# Fitting a helical minibinder to a bacterial polyketide cyclase

An asparagine projects from the first helix of the target, a bacterial polyketide cyclase, offering a polar amide beside a patch of leucines and the edge of a β-sheet. The binder facing this site is a helical minibinder of 90 residues. Every structure and outcome described here comes from computation, not measurement.

Target sequence: MSQSEILNRYLSAKNAGNPDGVAACFTDDASVHDERNTHEGRAAIRAWSADAIKRYRLQSTLVELAAKDNILTAQIRVQGDFAGSPATLEHQFTLQDDLIRRLEIS

Starting binder sequence: SSEELVEELREVLEKIQRKYEEEGLYPSPEVQDLAQNFFIVAMMIVPKELKEKLFNAQFELIKAVREGDEEGAKETIREVIELGEEILEQ

Modelled complex:
């Protein structure tokens, strides 16, 4: 599975409002780190995604992408029902076994 | 490698064009997935000045699909084909 394929699955699931699809992009022991919070394991990641979808109706659009080794660094414009929308946030995806092992959003 | 990414882009574009010949510019879930894959692969190989065109097409497709704007989605798929042909002529 190419690195582009897992990013496609993540963005498509996120934009479709599919938290199960988002969680399926991650390894069993994966983590998501945002500015203040860490979500560890698929169950927590599913809950994180479902909450964001419910509250904000997010749309994520790729602005830039660079790949080096097993890390994808993407600039993603996030638009939704929140103060400060739209915002362009750096997403760093660390890949393992064709899935996301770690996602850091800043 | 750059050669591998260009070949991946060519393969995705060929699949989109085949769907166009078979079904027209209908924005089926499969065509939407192919278009998204096109945007991701293209973002890794195009120069900075083309990235804005890719962003705009991607944004309009996501918006058109979310709003049920079939004609907007069809126009964006046409733009994807034209962009892909332009990129691959380099």
């Amino acid at each position: 599975m190419s690195q582009s394929e897992i990013l496609n699955r993540y963005l498509s699931a996120k934009n479709a409002g599919n938290p199960d699809g988002v969680a399926a992009c991650f390894t069993d022991d994966a983590s998501v780190h945002d500015e203040r919070n860490t979500h560890e394991g698929r169950a927590a990641i599913r809950a994180w995604s479902a909450d964001a979808i419910k509250r904000y109706r997010l749309q994520s659009t790729l602005v830039e992408l660079a790949a080096k080794d097993n890390i994808l660094t993407a600039q993603i414009r996030v638009q939704g029902d929140f103060a400060g929308s739209p915002a362009t946030l750096e997403h760093q995806f660390t890949l393992q076994d064709d899935l996301i092992r770690r996602l850091e959003i800043s | 490698s750059s050669e591998e990414l260009v070949e991946e882009l060519r393969e995705v574009l060929e699949k989109i064009q085949r769907k166009y010949e078979e079904e027209g510019l209908y924005p089926s879930p499969e065509v939407q997935d192919l278009a998204q894959n096109f945007f991701i692969v293209a973002m890794m190989i195009v120069p900075k000045e083309l990235k804005e065109k890719l962003f705009n097409a991607q944004f309009e497709l996501i918006k058109a699909v979310r709003e049920g704007d079939e004609e907007g989605a069809k126009e964006t798929i046409r733009e994807v084909i034209e962009l892909g042909e332009e990129i691959l002529e380099q």

That asparagine is the target's Asn8. The binder's second helix lies against it, while the third meets the target strand running from Gln59 to Val63. All replacements are in the binder, and each candidate is built on the running best, initially the starting design.

## Candidate 1: N37H, F55M, F59N

With N37H, F55M and F59N, the modelled interface deteriorates sharply. The binder's Phe55 covers target Thr61, Val63 and Arg77, whereas methionine keeps only Val63. Binder Asn59 gives up packing against target Gln59 and Gln79, and binder His37 trades a hydrogen bond to target Ser4 for contact with Asn8. Lost aromatic coverage is a plausible cause, though no replacement is isolated.

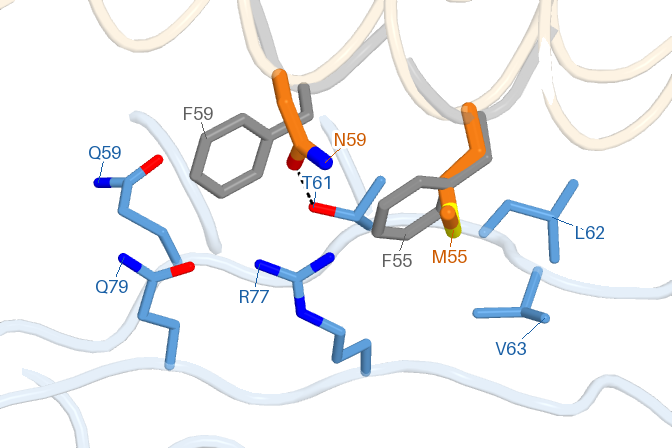
F55M and F59N, with old side chains in gray and new ones in orange, beside target residues in blue, including Gln59, Thr61, Val63 and Arg77. In every panel, a dashed line is a polar contact in that particular model; a bond that most other predictions lack is treated as absent in the text.

## Candidate 2: Q36N

Q36N brings a predicted gain and joins the running best. The glutamine rests against target Asn8, while asparagine, a methylene shorter, hydrogen-bonds to target Ser12. The shorter amide may fit more comfortably between the helices.

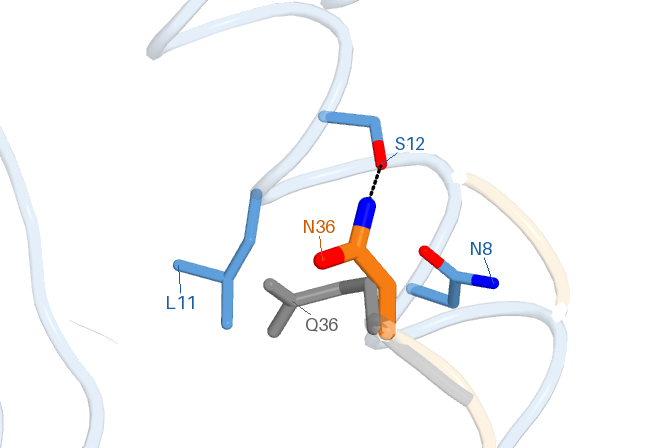
Q36N beside target Asn8, Leu11 and Ser12.

## Candidate 3: N36L

N36L is predicted to weaken binding. Leucine lies against target Asn8 and Ser12 but cannot form the asparagine's hydrogen bond, and nonpolar contact with these polar residues seems a poor substitute.

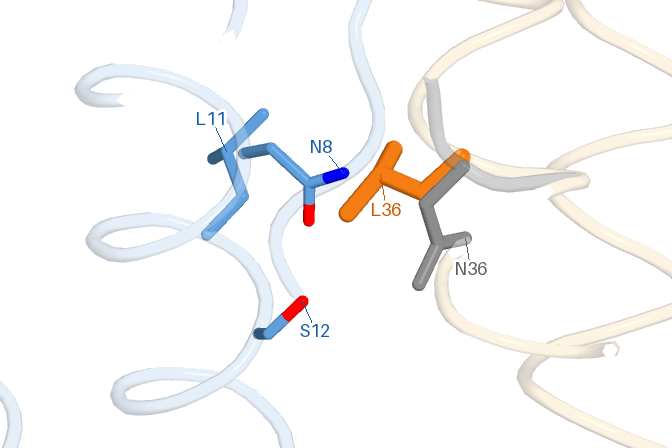
N36L with target Asn8, Leu11 and Ser12.

## Candidate 4: V41D, F59Y, R66H

The combination of V41D, F59Y and R66H underperforms in silico. Binder Asp41 gains a hydrogen bond to target Ser4 as binder Glu8 loses its own. The tyrosine only grazes the strand, and the histidine abandons the arginine's bonds to the backbone of target Asn15 and Leu58. Any of these losses could contribute.

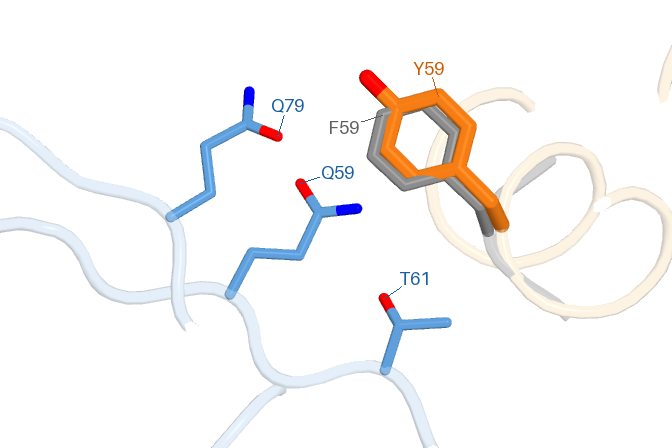
F59Y near target Gln59, Thr61 and Gln79.

## Candidate 5: G72A

G72A leaves the modelled interface essentially unchanged and is not kept. The position lies in the binder's fourth helix, where neither residue makes lasting contact with the target.

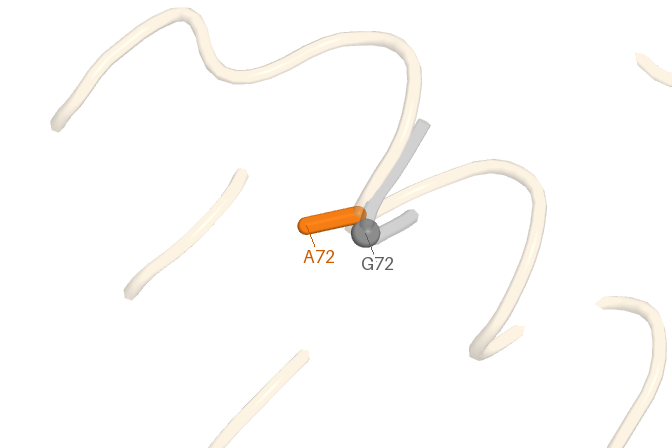
G72A, with no target residue near enough to draw.

## Candidate 6: M44L

M44L performs about level with the running best in silico, so methionine stays. Both side chains meet target Leu65, and leucine also reaches Ala66 and Ala67 without evident benefit. Either medium-sized hydrophobic residue appears adequate.

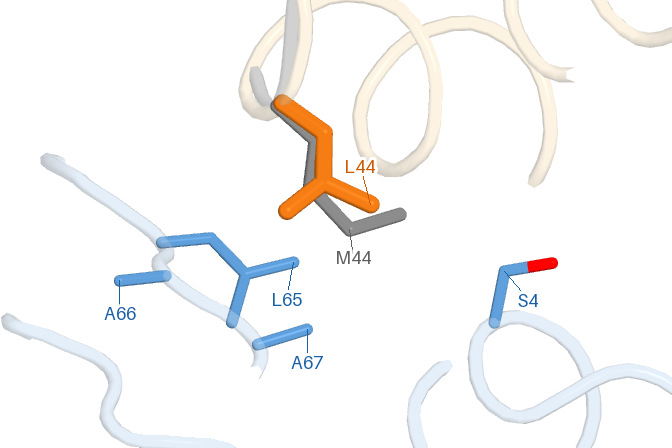
M44L beside target Leu65, Ala66 and Ala67.

## Candidate 7: N37H, F59S, I62K

With N37H, F59S and I62K, the modelled interface improves, and all three are carried forward. Where binder Ile62 leans on target Asn15 and Gln59, the long, flexible lysine hydrogen-bonds to target Thr61 and the backbone of Ser60. Binder His37 bonds to target Ser4, whereas the asparagine it replaces is by now bonded to target Asn8. The small serine only brushes target Thr61, and binder Lys51 settles against target Glu64.

The gain comes despite lost hydrogen bonds from the binder's Asn36 and Arg66. Lysine's hold on the strand edge is an attractive explanation, but the credit belongs to the set.

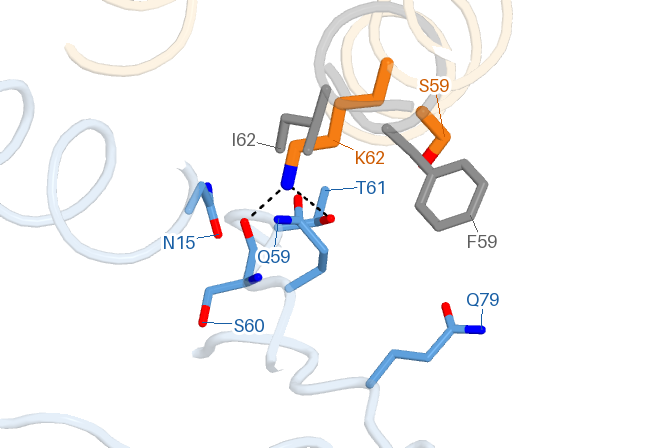
I62K and F59S with target Asn15, Gln59, Ser60 and Thr61.

## Candidate 8: N36L

On this new background, N36L gives a predicted loss. Binder Asn36 now only skims target Asn8, while leucine contacts target Asn8, Leu11 and Ser12, and extra hydrogen bonds appear elsewhere. With no bond at this position left to lose, the contacts do not readily explain the result.

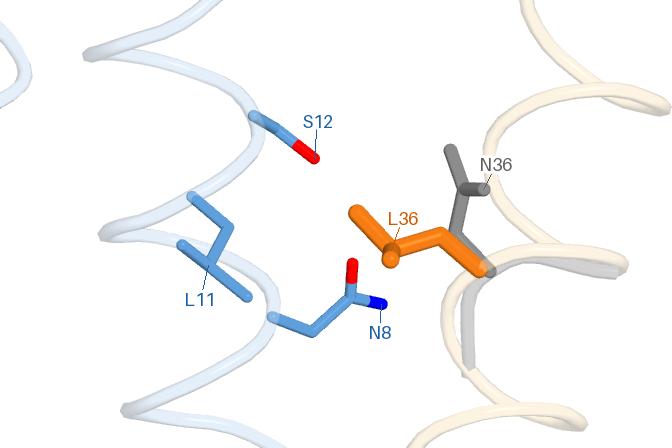
N36L facing target Asn8, Leu11 and Ser12.

## Candidate 9: N36F, V41T, K62Y

N36F, V41T and K62Y together yield no clear predicted change and are not retained. The phenylalanine scarcely meets target Asn8, and the tyrosine exchanges lysine's strand bonds for a bond to target Asn15 and packing against Asn15 and Gln59. Binder Thr41 bonds to target Ser4 as binder Glu8 and His37 release it, and Glu8 nears the like-charged target Glu5. Gains and losses may cancel.

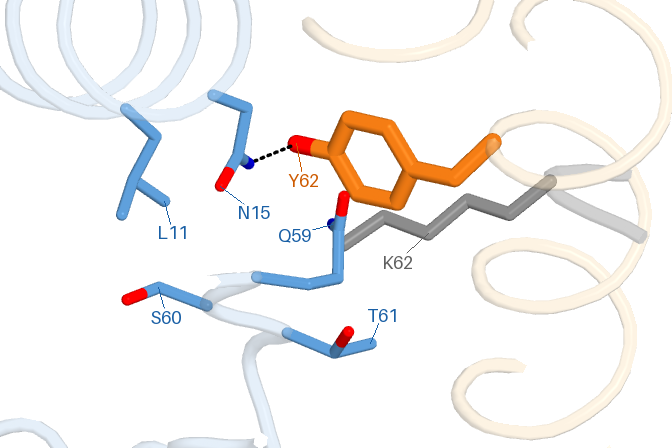
K62Y among target Asn15, Gln59, Ser60 and Thr61.

## Candidate 10: E8P

E8P underperforms in silico. Glu8, in the binder's first helix, hydrogen-bonds to target Ser2 and Ser4, and proline holds neither. Lacking a backbone amide hydrogen, proline may also disturb the helix.

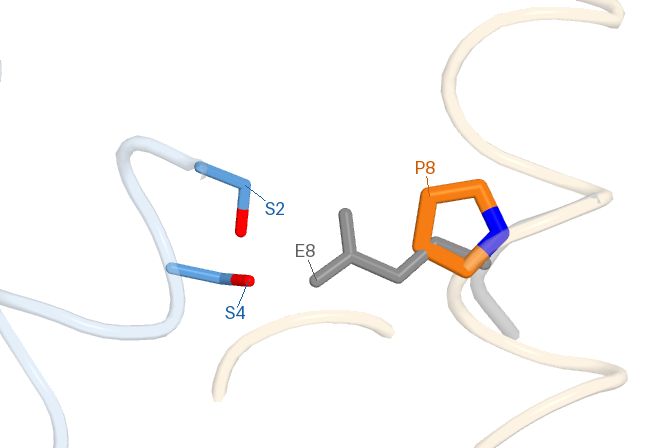
E8P near target Ser2 and Ser4.

## Candidate 11: N36Q

Restoring glutamine with N36Q is predicted to weaken binding. It hydrogen-bonds to target Asn8 and Ser12 where asparagine makes little contact, so added bonds are no guide here. Glutamine and leucine both engage target Asn8 more closely than asparagine or phenylalanine does, which suggests a cost to crowding it from this position.

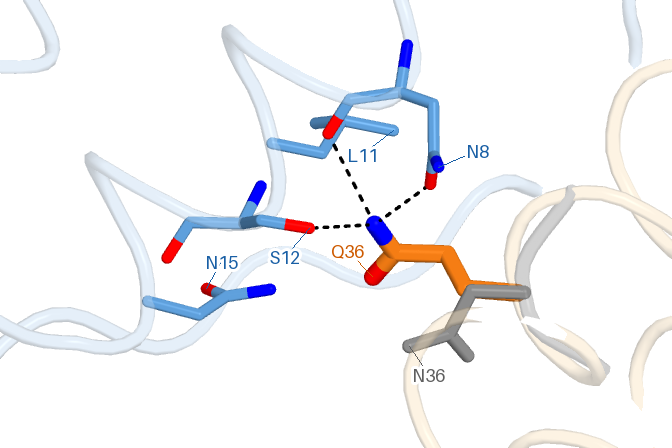
N36Q alongside target Asn8, Leu11, Ser12 and Asn15.

## Candidate 12: V41M

Predicted binding holds roughly steady with V41M, and valine remains. Both residues make only glancing contact with target Ser4, consistent with a position at the rim of the interface.

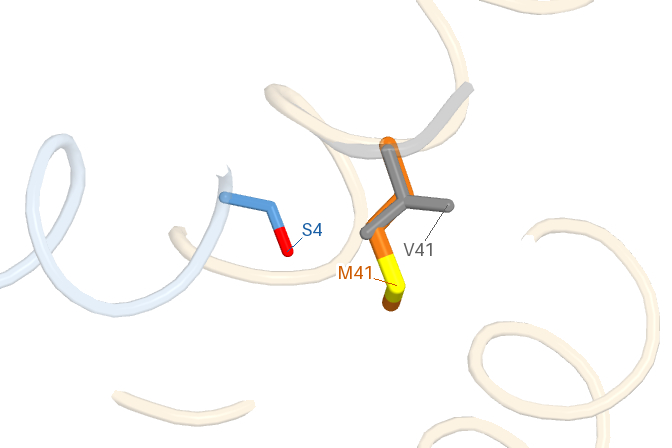
V41M next to target Ser4.

## Candidate 13: I40L

The modelled interface deteriorates with I40L. Binder Ile40 nestles against target Ser4, Leu7 and Asn8, whereas leucine leaves Ser4 and reaches target Leu62 and Leu65. As the two are isomers, the shape of the branch probably matters more than size.

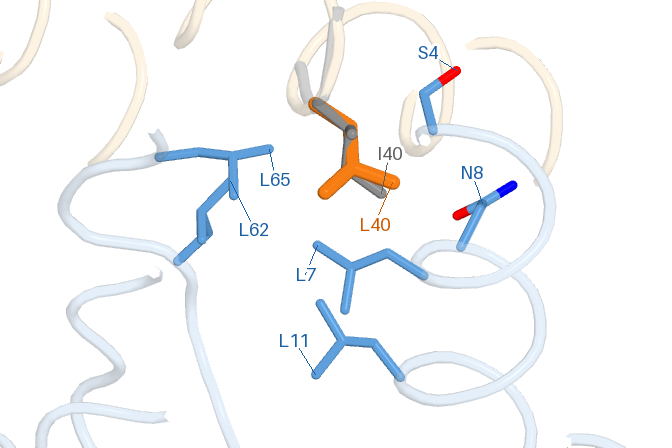
I40L among target Ser4, Leu7, Asn8, Leu62 and Leu65.

## Candidate 14: M44F

M44F produces a large predicted loss. Methionine rests on target Leu65, while the ring also touches target Gln3, Ser4, Leu7, Ala67 and Leu72. Farther along the helix, binder Asp33 loses its bond to target Asn8, hinting that the rigid bulk shifts how the helix sits.

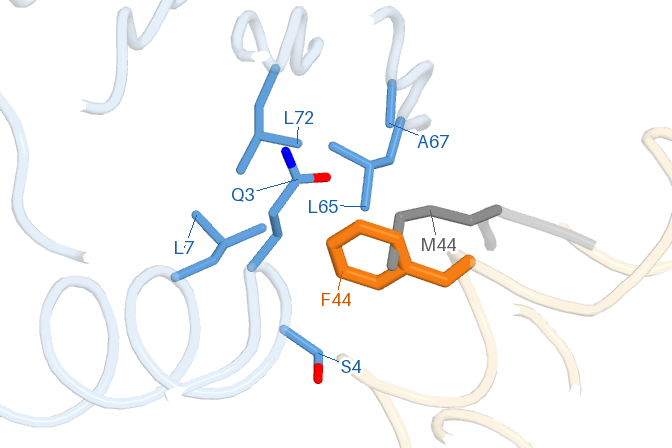
M44F with target Gln3, Ser4, Leu7, Leu65, Ala67 and Leu72.

## Candidate 15: F55Q

F55Q is predicted to weaken binding greatly. Glutamine stays on target Val63 and bonds to its backbone, but loses the ring's packing against target Thr61 and Arg77. A new bond from binder Ser59 to target Arg77 does not compensate. This lone replacement suggests that the sheet suits a broad, nonpolar ring.

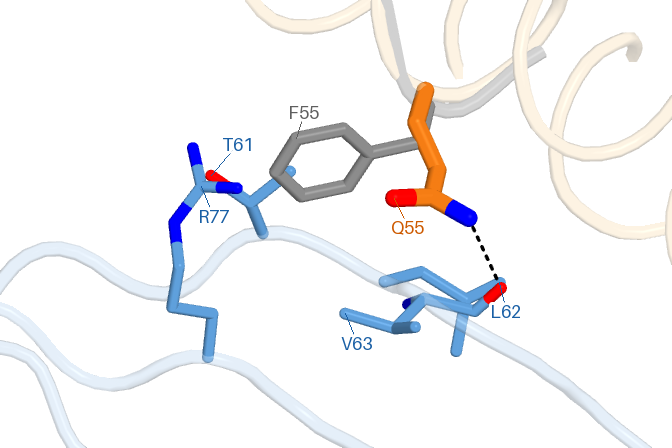
F55Q beside target Thr61, Leu62, Val63 and Arg77.

## Candidate 16: I40L, K51A, F55L

The candidate carrying I40L, K51A and F55L underperforms severely in silico. It cannot be placed reliably on the target, so its new contacts are unknown. Alanine cannot form binder Lys51's salt bridge to target Glu64, and altering the binder's Ile40 and Phe55 as well may remove too much support.

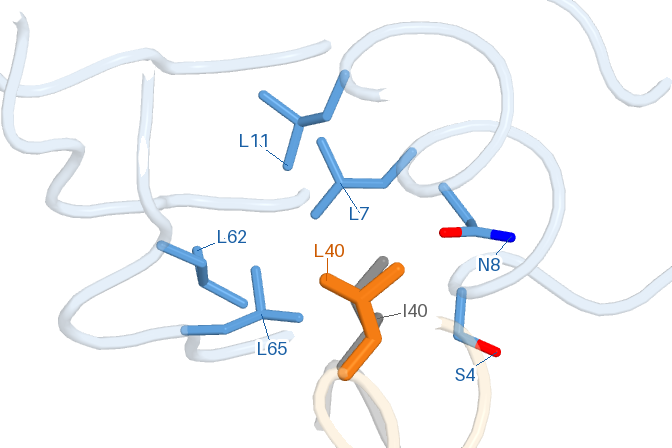
I40L shown with target Ser4, Leu7, Asn8 and Leu62.

## Candidate 17: D33F, V41M, F55L

D33F, V41M and F55L add up to a predicted loss. Binder Phe33 spreads over target Asn8, Arg9 and Ser12, keeping a bond to Asn8 through the backbone, and the methionine stays peripheral. Binder Leu55 retains only target Val63, while the binder's Lys51 and Gln58 lose packing. Reduced sheet coverage is again a suspect, though the effects cannot be separated.

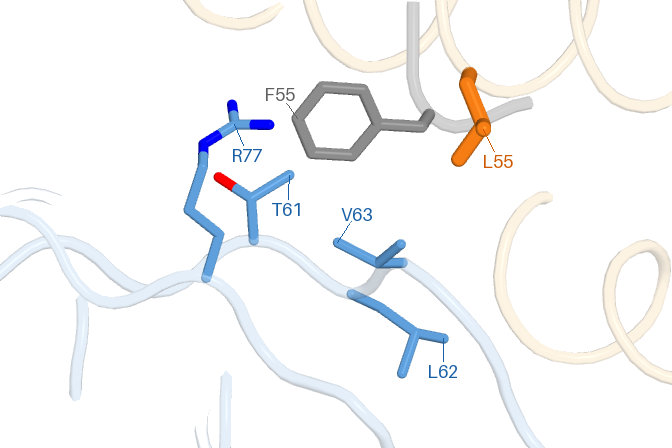
F55L facing target Thr61, Leu62, Val63 and Arg77.

## Candidate 18: I40Y

With I40Y, the modelled interface deteriorates sharply. Tyrosine keeps target Leu7 and Asn8 and reaches Leu11 and Leu62, but like leucine it leaves target Ser4. A large ring with a polar tip probably fits poorly where compact isoleucine sits.

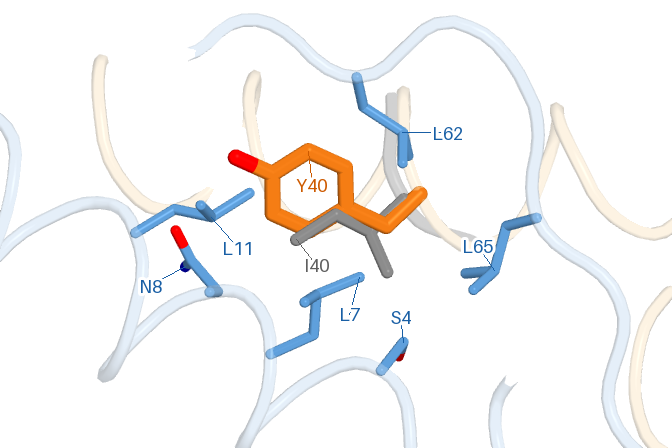
I40Y among target Ser4, Leu7, Asn8, Leu11 and Leu62.

## The final design

The overall best is candidate 7, which carries Q36N, N37H, F59S and I62K. It far outperforms the starting design in silico, and its interface is predicted with confidence.

Final binder sequence: SSEELVEELREVLEKIQRKYEEEGLYPSPEVQDLANHFFIVAMMIVPKELKEKLFNAQSELKKAVREGDEEGAKETIREVIELGEEILEQ

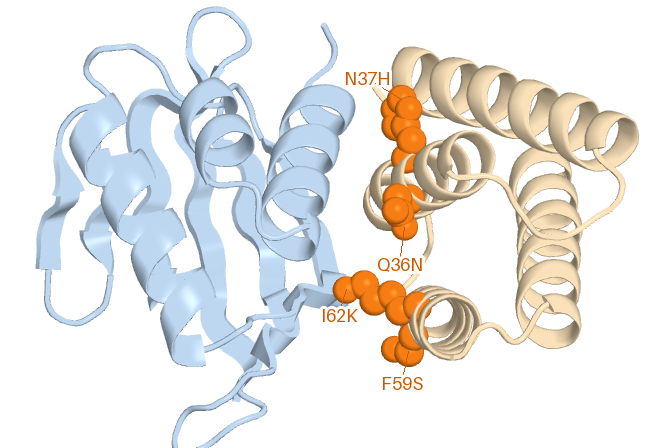
The whole final complex, with the target in pale blue, the binder in pale orange and side chains that differ from the start as orange spheres.

## What this target wants from a binder

The predictions favor a closely fitted hydrophobic centre. On the binder, that means β-branched Ile40 against the target's first helix, methionine or leucine at position 44 against target Leu65, and aromatic Phe55 across target Thr61, Val63 and Arg77. The binder's Met43 and Gln58 also engage target Leu62, though neither is tested by replacement.

Around that centre, they favor polar partners: binder Glu8 and His37 for target Ser4, binder Asp33 for target Asn8, binder Lys51 for target Glu64, and binder Lys62 for target Ser60 and Thr61. The binder's His37, Ser59 and Lys62 are supported only as a group, while a short asparagine at position 36 earns its place alone.

They disfavor leucine or tyrosine at binder position 40, phenylalanine at 44, loss of the ring at 55, proline at 8, and leucine or glutamine at 36. Several of these touch more of the target and still fare worse, so fit appears to matter more than extent of contact.